User: The target is a gammaproteobacterial single-stranded DNA-binding protein: MIVTTVIGNLGADCRTNNVSGTAVCNFAVAGKSGFGDREQTLWFDCALWGKQAESKLVDYLKKGQLVAVSGELGEREHEGKVYKTLRVEKIRLCGGQTEAKPVQQAKQQAASQQAPSSDFEDDMDIPF

The starting binder is a nanobody: QVQLVESGGGSVQPGGSLRLSCVVSGYTSSDYYLGWFRQVPGKGLEWVSGILSFNGETYYADSVKGRFTISQDNAKNTVYLQMNSLKPEDTAMYYCAALDLFFAGGGSYYYWGKGTQVTVSS

In silico complex, binder last:
Amino acid sequence: MIVTTVIGNLGADCRTNNVSGTAVCNFAVAGKSGFGDREQTLWFDCALWGKQAESKLVDYLKKGQLVAVSGELGEREHEGKVYKTLRVEKIRLCGGQTEAKPVQQAKQQAASQQAPSSDFEDDMDIPF
Amino acid sequence: QVQLVESGGGSVQPGGSLRLSCVVSGYTSSDYYLGWFRQVPGKGLEWVSGILSFNGETYYADSVKGRFTISQDNAKNTVYLQMNSLKPEDTAMYYCAALDLFFAGGGSYYYWGKGTQVTVSS
């Protein structure tokens, strides 16, 4: 048993399938390992199964989303290539993501890409 | 290579019970969604029940809830289907199947046994 935690970004939106009475969500996570000139990106093919894959969590699993995933590390061979696999047991959204379902998050946030306004402080005072 | 061998089929009267067994080999036991399918001649496959081997979560088709119980013994690499209160409509060829938890390249994979016949008749 090898348990691994990866903090990294999704490379694409998760792929959700219904499979014989339950669901699976597949996604790849790019984790950075090492420092400086030795920093490298490692890819982990993640599978999230069952009740968590049927939950609202999957609505937030979009390209670029930062997550912390923990689970059992493994390997799969396919067509002569070896892939690092992670059977997800725990997953957390990182970076303050709370709005997978805002009605118009793009319109509200578009004004804040350079938002130097003092009213910006008013928006930040609203509790989450 | 994953191999699945079913056993425990047979003939019973309505209201009777059977326990099917499926021995799984050639894999790590934690890496599959394991389950049972059935097929009546001339009809398509029907999913019956499934179990996530790594956490033990179980799933049932509505037609069998309360009558069938799926379980596993990881020490024996065996999945069981306890079938109680059997009805004539449960008559079918029952197949054990294993689905790889990881979809390398995004595909789904099922490994299949040869099946075991269950016949419920008076």

Where do they meet?

Reply: The nanobody's CDR loops cover target strands bearing Trp49, Thr85 and Arg87, along with the Val19 to Thr22 turn. Numbering is sequential along each chain, not antibody-specific. All structures and binding effects here are computed predictions, not experimental measurements. Each mutant alters the binder and is compared with the template, the best design so far.

User: What does p.Tyr59His/p.Phe102Pro do?

Reply: Tyr59 in CDR2 hydrogen-bonds to target Thr22, and Phe102 in CDR3 rests on target Ala47 and Thr85 to Arg87. Predicted affinity falls sharply, and no reliable pose emerges. Proline may distort CDR3 while histidine shortens the reach at 59, but their effects cannot be separated.

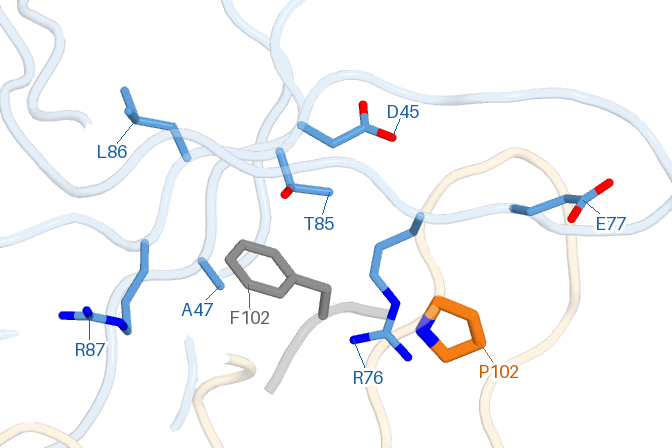
Mutation p.Phe102Pro overlaid on the template pose near target Ala47, Thr85 and Arg87, with the old side chain gray, the new orange and target residues blue. Each close-up shows one of several predicted models, with close polar atoms joined by dashes; the text goes by what most predictions agree on, which may be fewer bonds.

User: And p.Phe102His/p.Tyr109Lys?

Reply: Phe102 has that same packing, while Tyr109, also in CDR3, has no lasting contact. Predicted affinity rises sharply, making this the template. In a shifted pose, His102 hydrogen-bonds to target Thr85 and lies against Glu72 and Arg87. Lys109 makes no steady contact, so a polar ring suiting this polar patch is the likelier explanation.

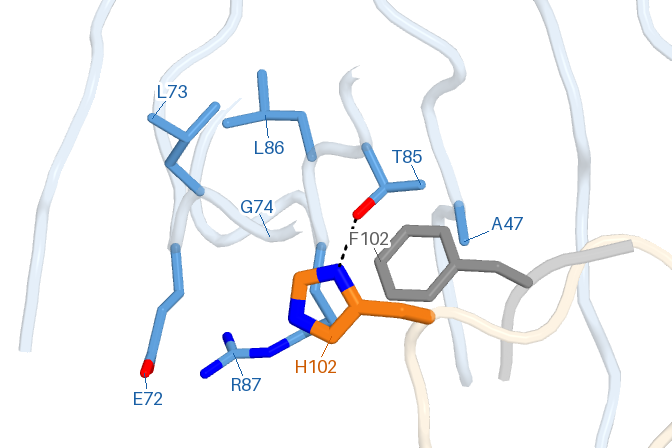
Mutation p.Phe102His with target Glu72, Thr85 and Arg87.

User: How about p.Leu52Trp/p.Leu99Gly?

Reply: Leu52 in CDR2 sits against target Thr22 and Trp49; Leu99 in CDR3 grazes Val19 and Trp49. The result is a steep fall in predicted affinity, with no dependable pose. Tryptophan may crowd the site, and glycine may loosen the base of CDR3.

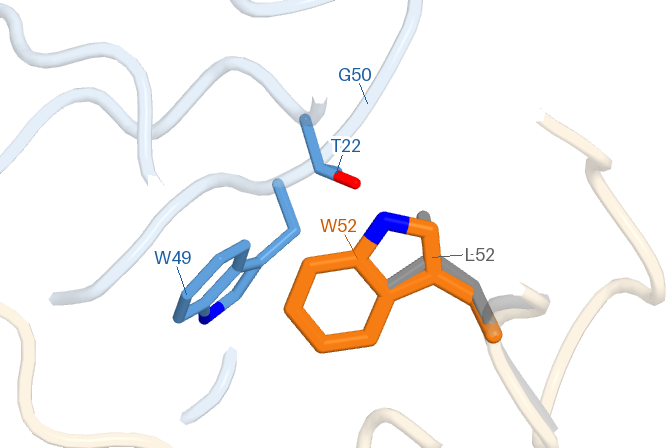
Mutation p.Leu52Trp overlaid on the template pose beside target Thr22 and Trp49.

User: What happens with p.His102Phe/p.Gly107Asp?

Reply: His102 bonds to target Thr85, and Gly107 in CDR3 has no stable partner. Predicted affinity falls a long way. The pose moves, and Phe102 spreads across target Asp45 to Ala47, Arg76 and Thr85 to Arg87, while Asp107 finds no partner. The wider packing apparently cannot replace histidine's hydrogen bond.

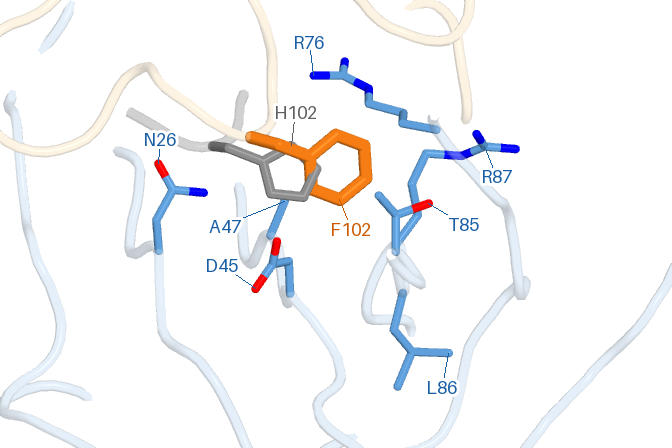
Mutation p.His102Phe near target Ala47, Arg76 and Thr85, with the old binder overlaid on the new pose.

User: What of p.Tyr59Leu/p.Leu101Phe?

Reply: Tyr59 covers target Gly21 and Thr22. Leu101 in CDR3 touches target Trp49 and Arg87, and its backbone hydrogen-bonds to Trp49. Predicted affinity falls heavily, and the binding pose is uncertain. Losing a flat ring at 59 or adding bulk at 101 could each spoil the fit.

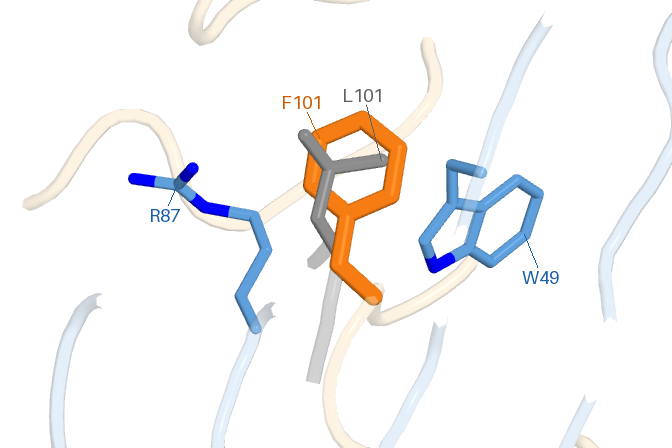
Mutation p.Leu101Phe with target Trp49 and Arg87.

User: And p.Leu52His/p.Glu57Tyr?

Reply: Leu52 contacts target Thr22 and Trp49, while Glu57 in CDR2 leans on target Lys51 and hydrogen-bonds to its backbone. There is a large fall in predicted affinity and no trustworthy pose. Plausibly, histidine is too polar for this spot, or tyrosine gives up a useful negative charge near the lysine.

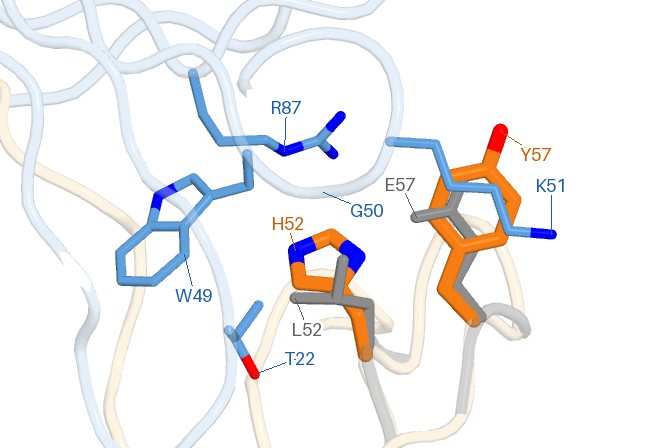
Mutations p.Leu52His/p.Glu57Tyr overlaid on the template pose by target Trp49 and Lys51.

User: What does p.Asp31Glu/p.Gly107Asp change?

Reply: Asp31 in CDR1 forms a salt bridge with target Arg87, close to the like-charged Glu72. Gly107 has no steady contact. Predicted affinity rises, and this mutant becomes the template. Glu31 keeps both the bridge and the acidic neighbour, while Asp107 now pairs with target Arg76. Either that pairing or glutamate's longer reach may help. Asp107's presence here also points to Phe102 as the problem in their earlier combination.

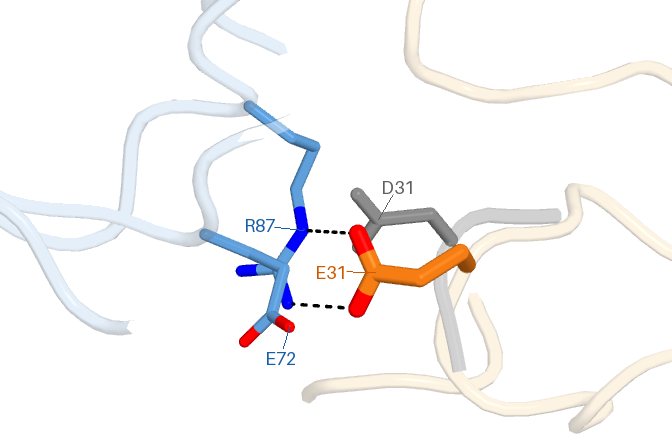
Mutation p.Asp31Glu with target Glu72 and Arg87, the old binder overlaid on the new pose.

User: How does p.Tyr33Leu/p.His102Ile fare?

Reply: Tyr33 in CDR1 lies on target Ser20 and Thr22, hydrogen-bonding to the Ser20 backbone; His102 meets Glu72, Thr85 and Arg87. Predicted affinity falls sharply. The binder repositions, with Leu33 touching only Thr22 and Ile102 keeping just a backbone bond to Thr85. Two polar side chains give way to ones that cannot hydrogen-bond, which probably weakens both sites.

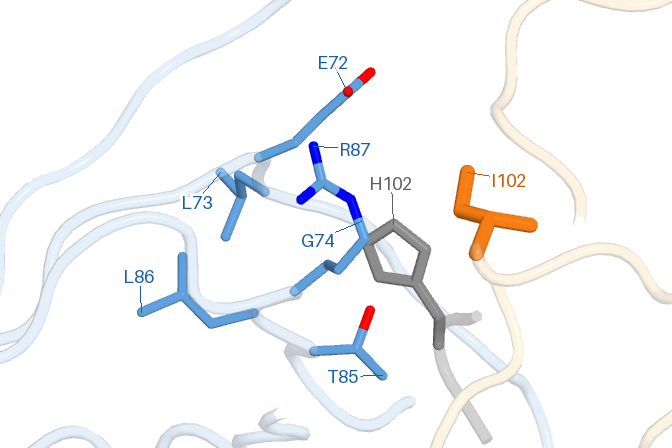
Mutation p.His102Ile with target Glu72, Thr85 and Arg87.

User: And p.Leu52Ile/p.Asp100Gly?

Reply: Leu52 rests on target Trp49, which Asp100 in CDR3 only brushes. Predicted affinity falls. Ile52 touches both Thr22 and Trp49, and Gly100 still brushes Trp49, but binder His102 loses contact with target Glu72. Glycine may unsettle CDR3, or isoleucine's branching may fit less well.

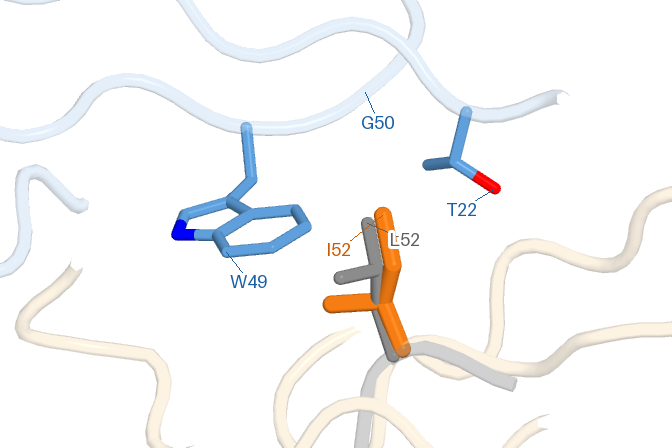
Mutation p.Leu52Ile with target Thr22, Trp49 and Gly50.

User: What about p.Leu52Ile/p.Ser108Arg?

Reply: Leu52 sits on target Trp49, and Ser108 in CDR3 has no persistent contact. Here too, predicted affinity falls. Ile52 stays on Trp49 and Arg108 skims target Val19, so the contacts explain little. Two declines sharing isoleucine suggest that leucine's shape is preferred.

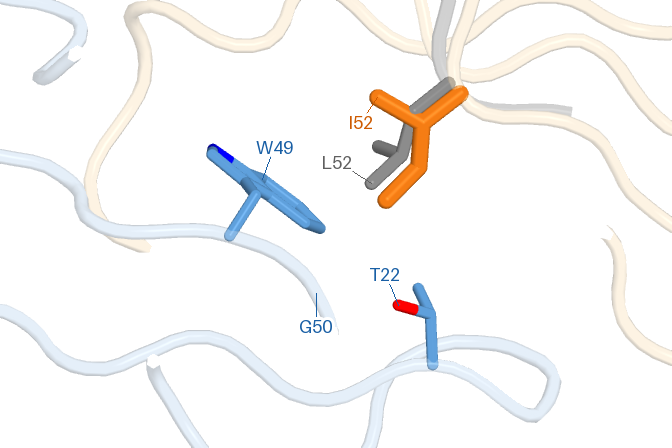
Mutation p.Leu52Ile beside target Thr22 and Trp49.

User: What comes of p.Glu31Gly/p.Leu101Trp?

Reply: Glu31 bridges to target Arg87, and Leu101 nestles against Trp49 and Arg87. Predicted affinity falls markedly. Gly31 loses the bridge. Trp101 extends to target Thr85 and Leu86 but lacks the backbone bond to Trp49, and binder His102 comes away from Glu72 and Arg87. The larger ring may displace useful contacts, compounding the lost charge.

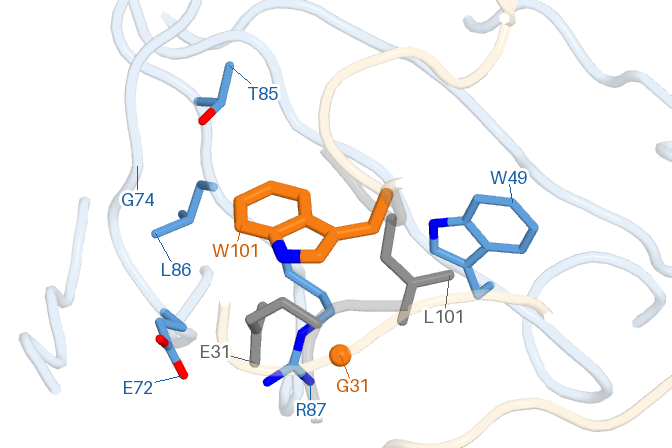
Mutations p.Glu31Gly/p.Leu101Trp with target Trp49, Glu72 and Arg87.

User: And p.Tyr33Arg/p.Asp107Ser?

Reply: Tyr33 bonds to the target Ser20 backbone, and Asp107 pairs with Arg76. Predicted affinity is essentially unchanged, so the template stays. Arg33 hydrogen-bonds to target Thr22 and the backbones of Val19 and Ser20, while Ser107 has no steady partner. The extra bonds may offset the lost salt bridge, or neither change may matter much.

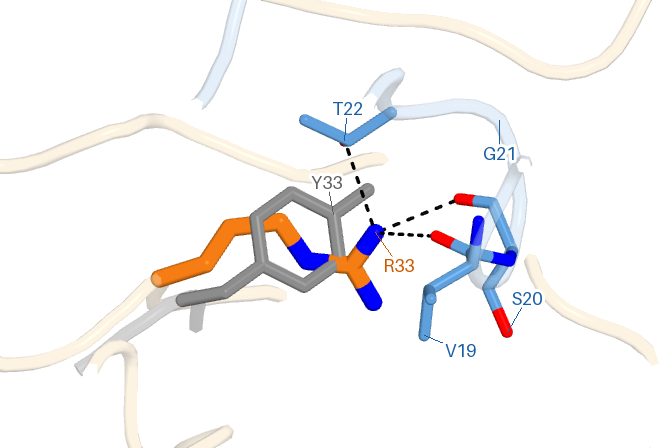
Mutation p.Tyr33Arg with target Val19 to Thr22.

User: What does p.Tyr59Asp/p.Gly105Thr do?

Reply: Tyr59 lies over target Gly21 and Thr22, and Gly105 in CDR3 lightly touches Asn26. Predicted affinity falls steeply. Asp59 loses contact, Thr105 only grazes target Asn26 and Ser117, and the shifted pose breaks the bonds from binder Tyr33 and Trp47 to target Ser20. Tyrosine's broad ring probably helps seat this turn, which a short acid cannot do.

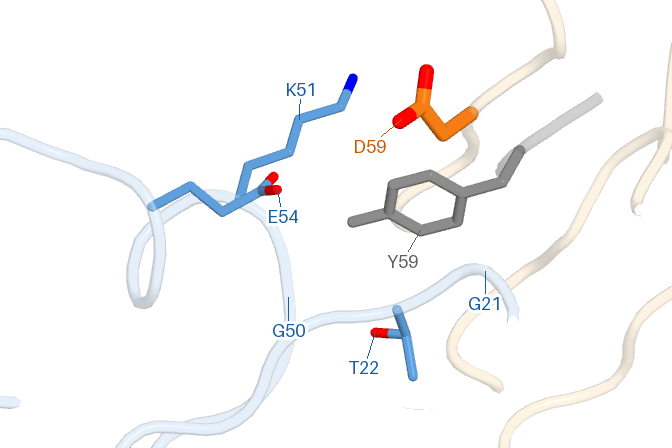
Mutation p.Tyr59Asp near target Gly21, Thr22 and Lys51.

User: How about p.Glu31Ser/p.His102Phe?

Reply: Both original residues contact target Glu72 and Arg87, and His102 also bonds to Thr85. A large fall in predicted affinity follows. Ser31 scarcely reaches Arg87, and in an altered pose Phe102 settles toward target Ala47 and Arg76, bonding to Arg76 through its backbone. Losing the salt bridge and the Thr85 bond likely outweighs that packing.

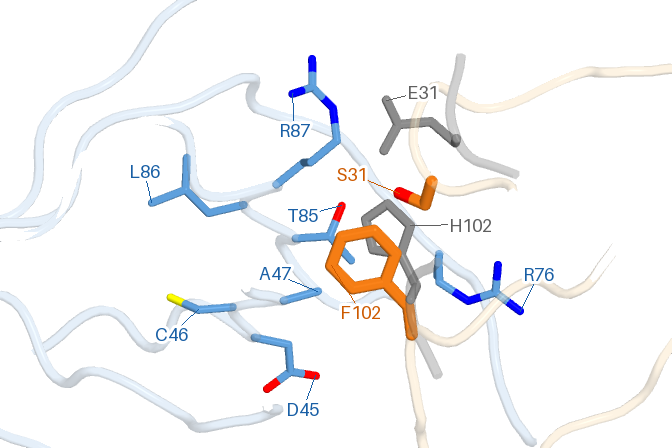
Mutations p.Glu31Ser/p.His102Phe near target Arg76, Thr85 and Arg87, with the old binder overlaid on the new pose.

User: And p.Asp107Gly/p.Tyr110Phe?

Reply: Asp107 pairs with target Arg76, and Tyr110 in CDR3 hydrogen-bonds to Ser20. Predicted affinity falls substantially. The pose changes, leaving Gly107 barely at Arg76 and Phe110 against target Val19. Since Asp107 was lost without net cost in the Arg33 mutant, the missing tyrosine hydroxyl is a reasonable suspect, though both losses may count.

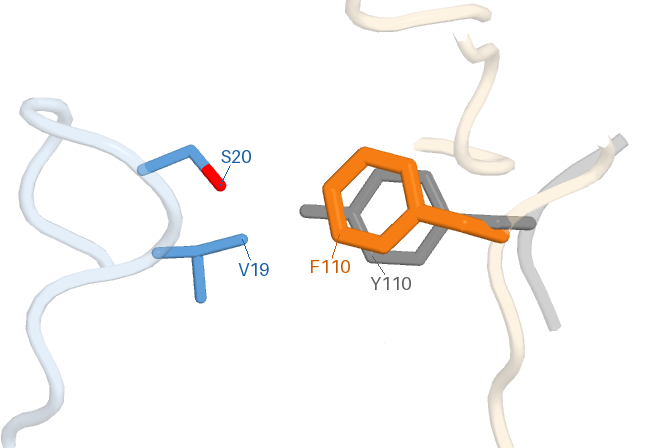
Mutation p.Tyr110Phe with target Val19 and Ser20.

User: What happens with p.Phe103Leu/p.Gly106Tyr?

Reply: Both sit in CDR3, where Phe103 skims target Asn26 and Trp49 and Gly106 has no lasting contact. Predicted affinity rises, giving a new template. With the pose adjusted, Leu103 and Tyr106 both press on target Arg76, and Tyr106 hydrogen-bonds to Asp45. Binder Ala104 gains packing on target Trp49 and a backbone bond to Asn26. Together the mutations seem to put an underused stretch of loop to work.

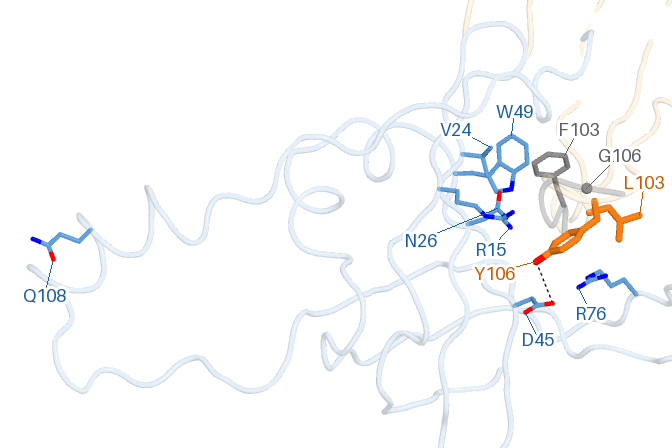
Mutations p.Phe103Leu/p.Gly106Tyr with target Asn26, Asp45, Trp49 and Arg76.

User: And p.Tyr33Phe/p.Leu99Ile?

Reply: Tyr33 bonds to the target Ser20 backbone, and Leu99 now touches Ile126 in the target's tail. Predicted affinity falls. Phe33 keeps its packing on Ser20 and Thr22 but not the bond, Ile99 merely grazes Val19, and binder Tyr106 loses its bond to target Asp45. The missing hydroxyl and the altered packing could both contribute.

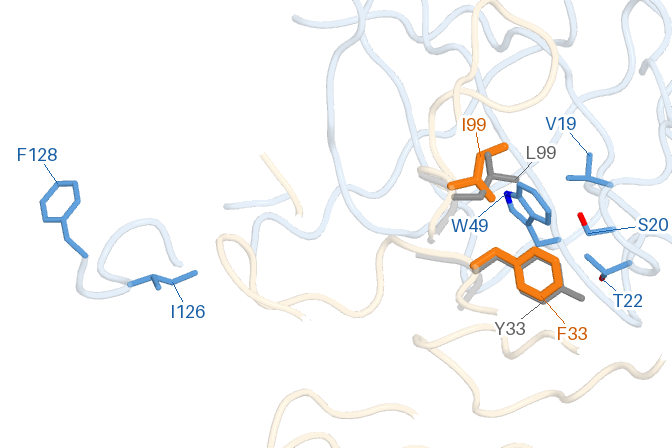
Mutations p.Tyr33Phe/p.Leu99Ile with target Ser20, Thr22 and Ile126.

User: Which design is best overall?

Reply: It carries p.Asp31Glu/p.Phe102His/p.Phe103Leu/p.Gly106Tyr/p.Gly107Asp/p.Tyr109Lys, with a confidently modelled interface and predicted affinity far above the start: QVQLVESGGGSVQPGGSLRLSCVVSGYTSSEYYLGWFRQVPGKGLEWVSGILSFNGETYYADSVKGRFTISQDNAKNTVYLQMNSLKPEDTAMYYCAALDLHLAGYDSKYYWGKGTQVTVSS

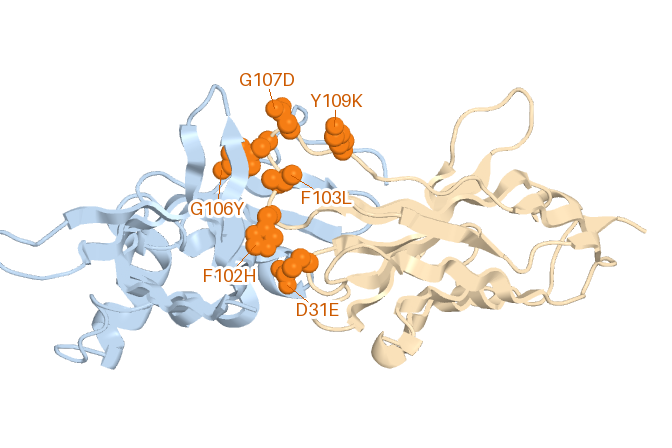
The final complex, with the target pale blue, the binder pale orange and side chains that differ from the start as orange spheres.

User: What does this target want from a binder?

Reply: The predictions favor polar partners around target Glu72, Thr85 and Arg87: histidine at binder position 102 and an acid at 31. Target Trp49 suits moderately sized nonpolar neighbours, namely Leu52, Leu101 and Ala104, with binder Glu57 nearby at target Lys51. The target's Ser20 to Thr22 turn favors side chains that can both pack and hydrogen-bond, as the tyrosines at 33, 59 and 110 do; arginine seems tolerable at 33. Binder Leu103 and Tyr106 extend the interface to target Arg76 and Asp45. Asp107 is less clearly needed, as its salt bridge is not among the final contacts.

Because the mutations come in pairs, individual preferences remain inferences. Still, the predictions argue against larger rings at 52 or 101, isoleucine at 52, nonpolar residues at 102, removing the charge at 31, and stripping hydrogen-bonding groups from the side chains that face the turn.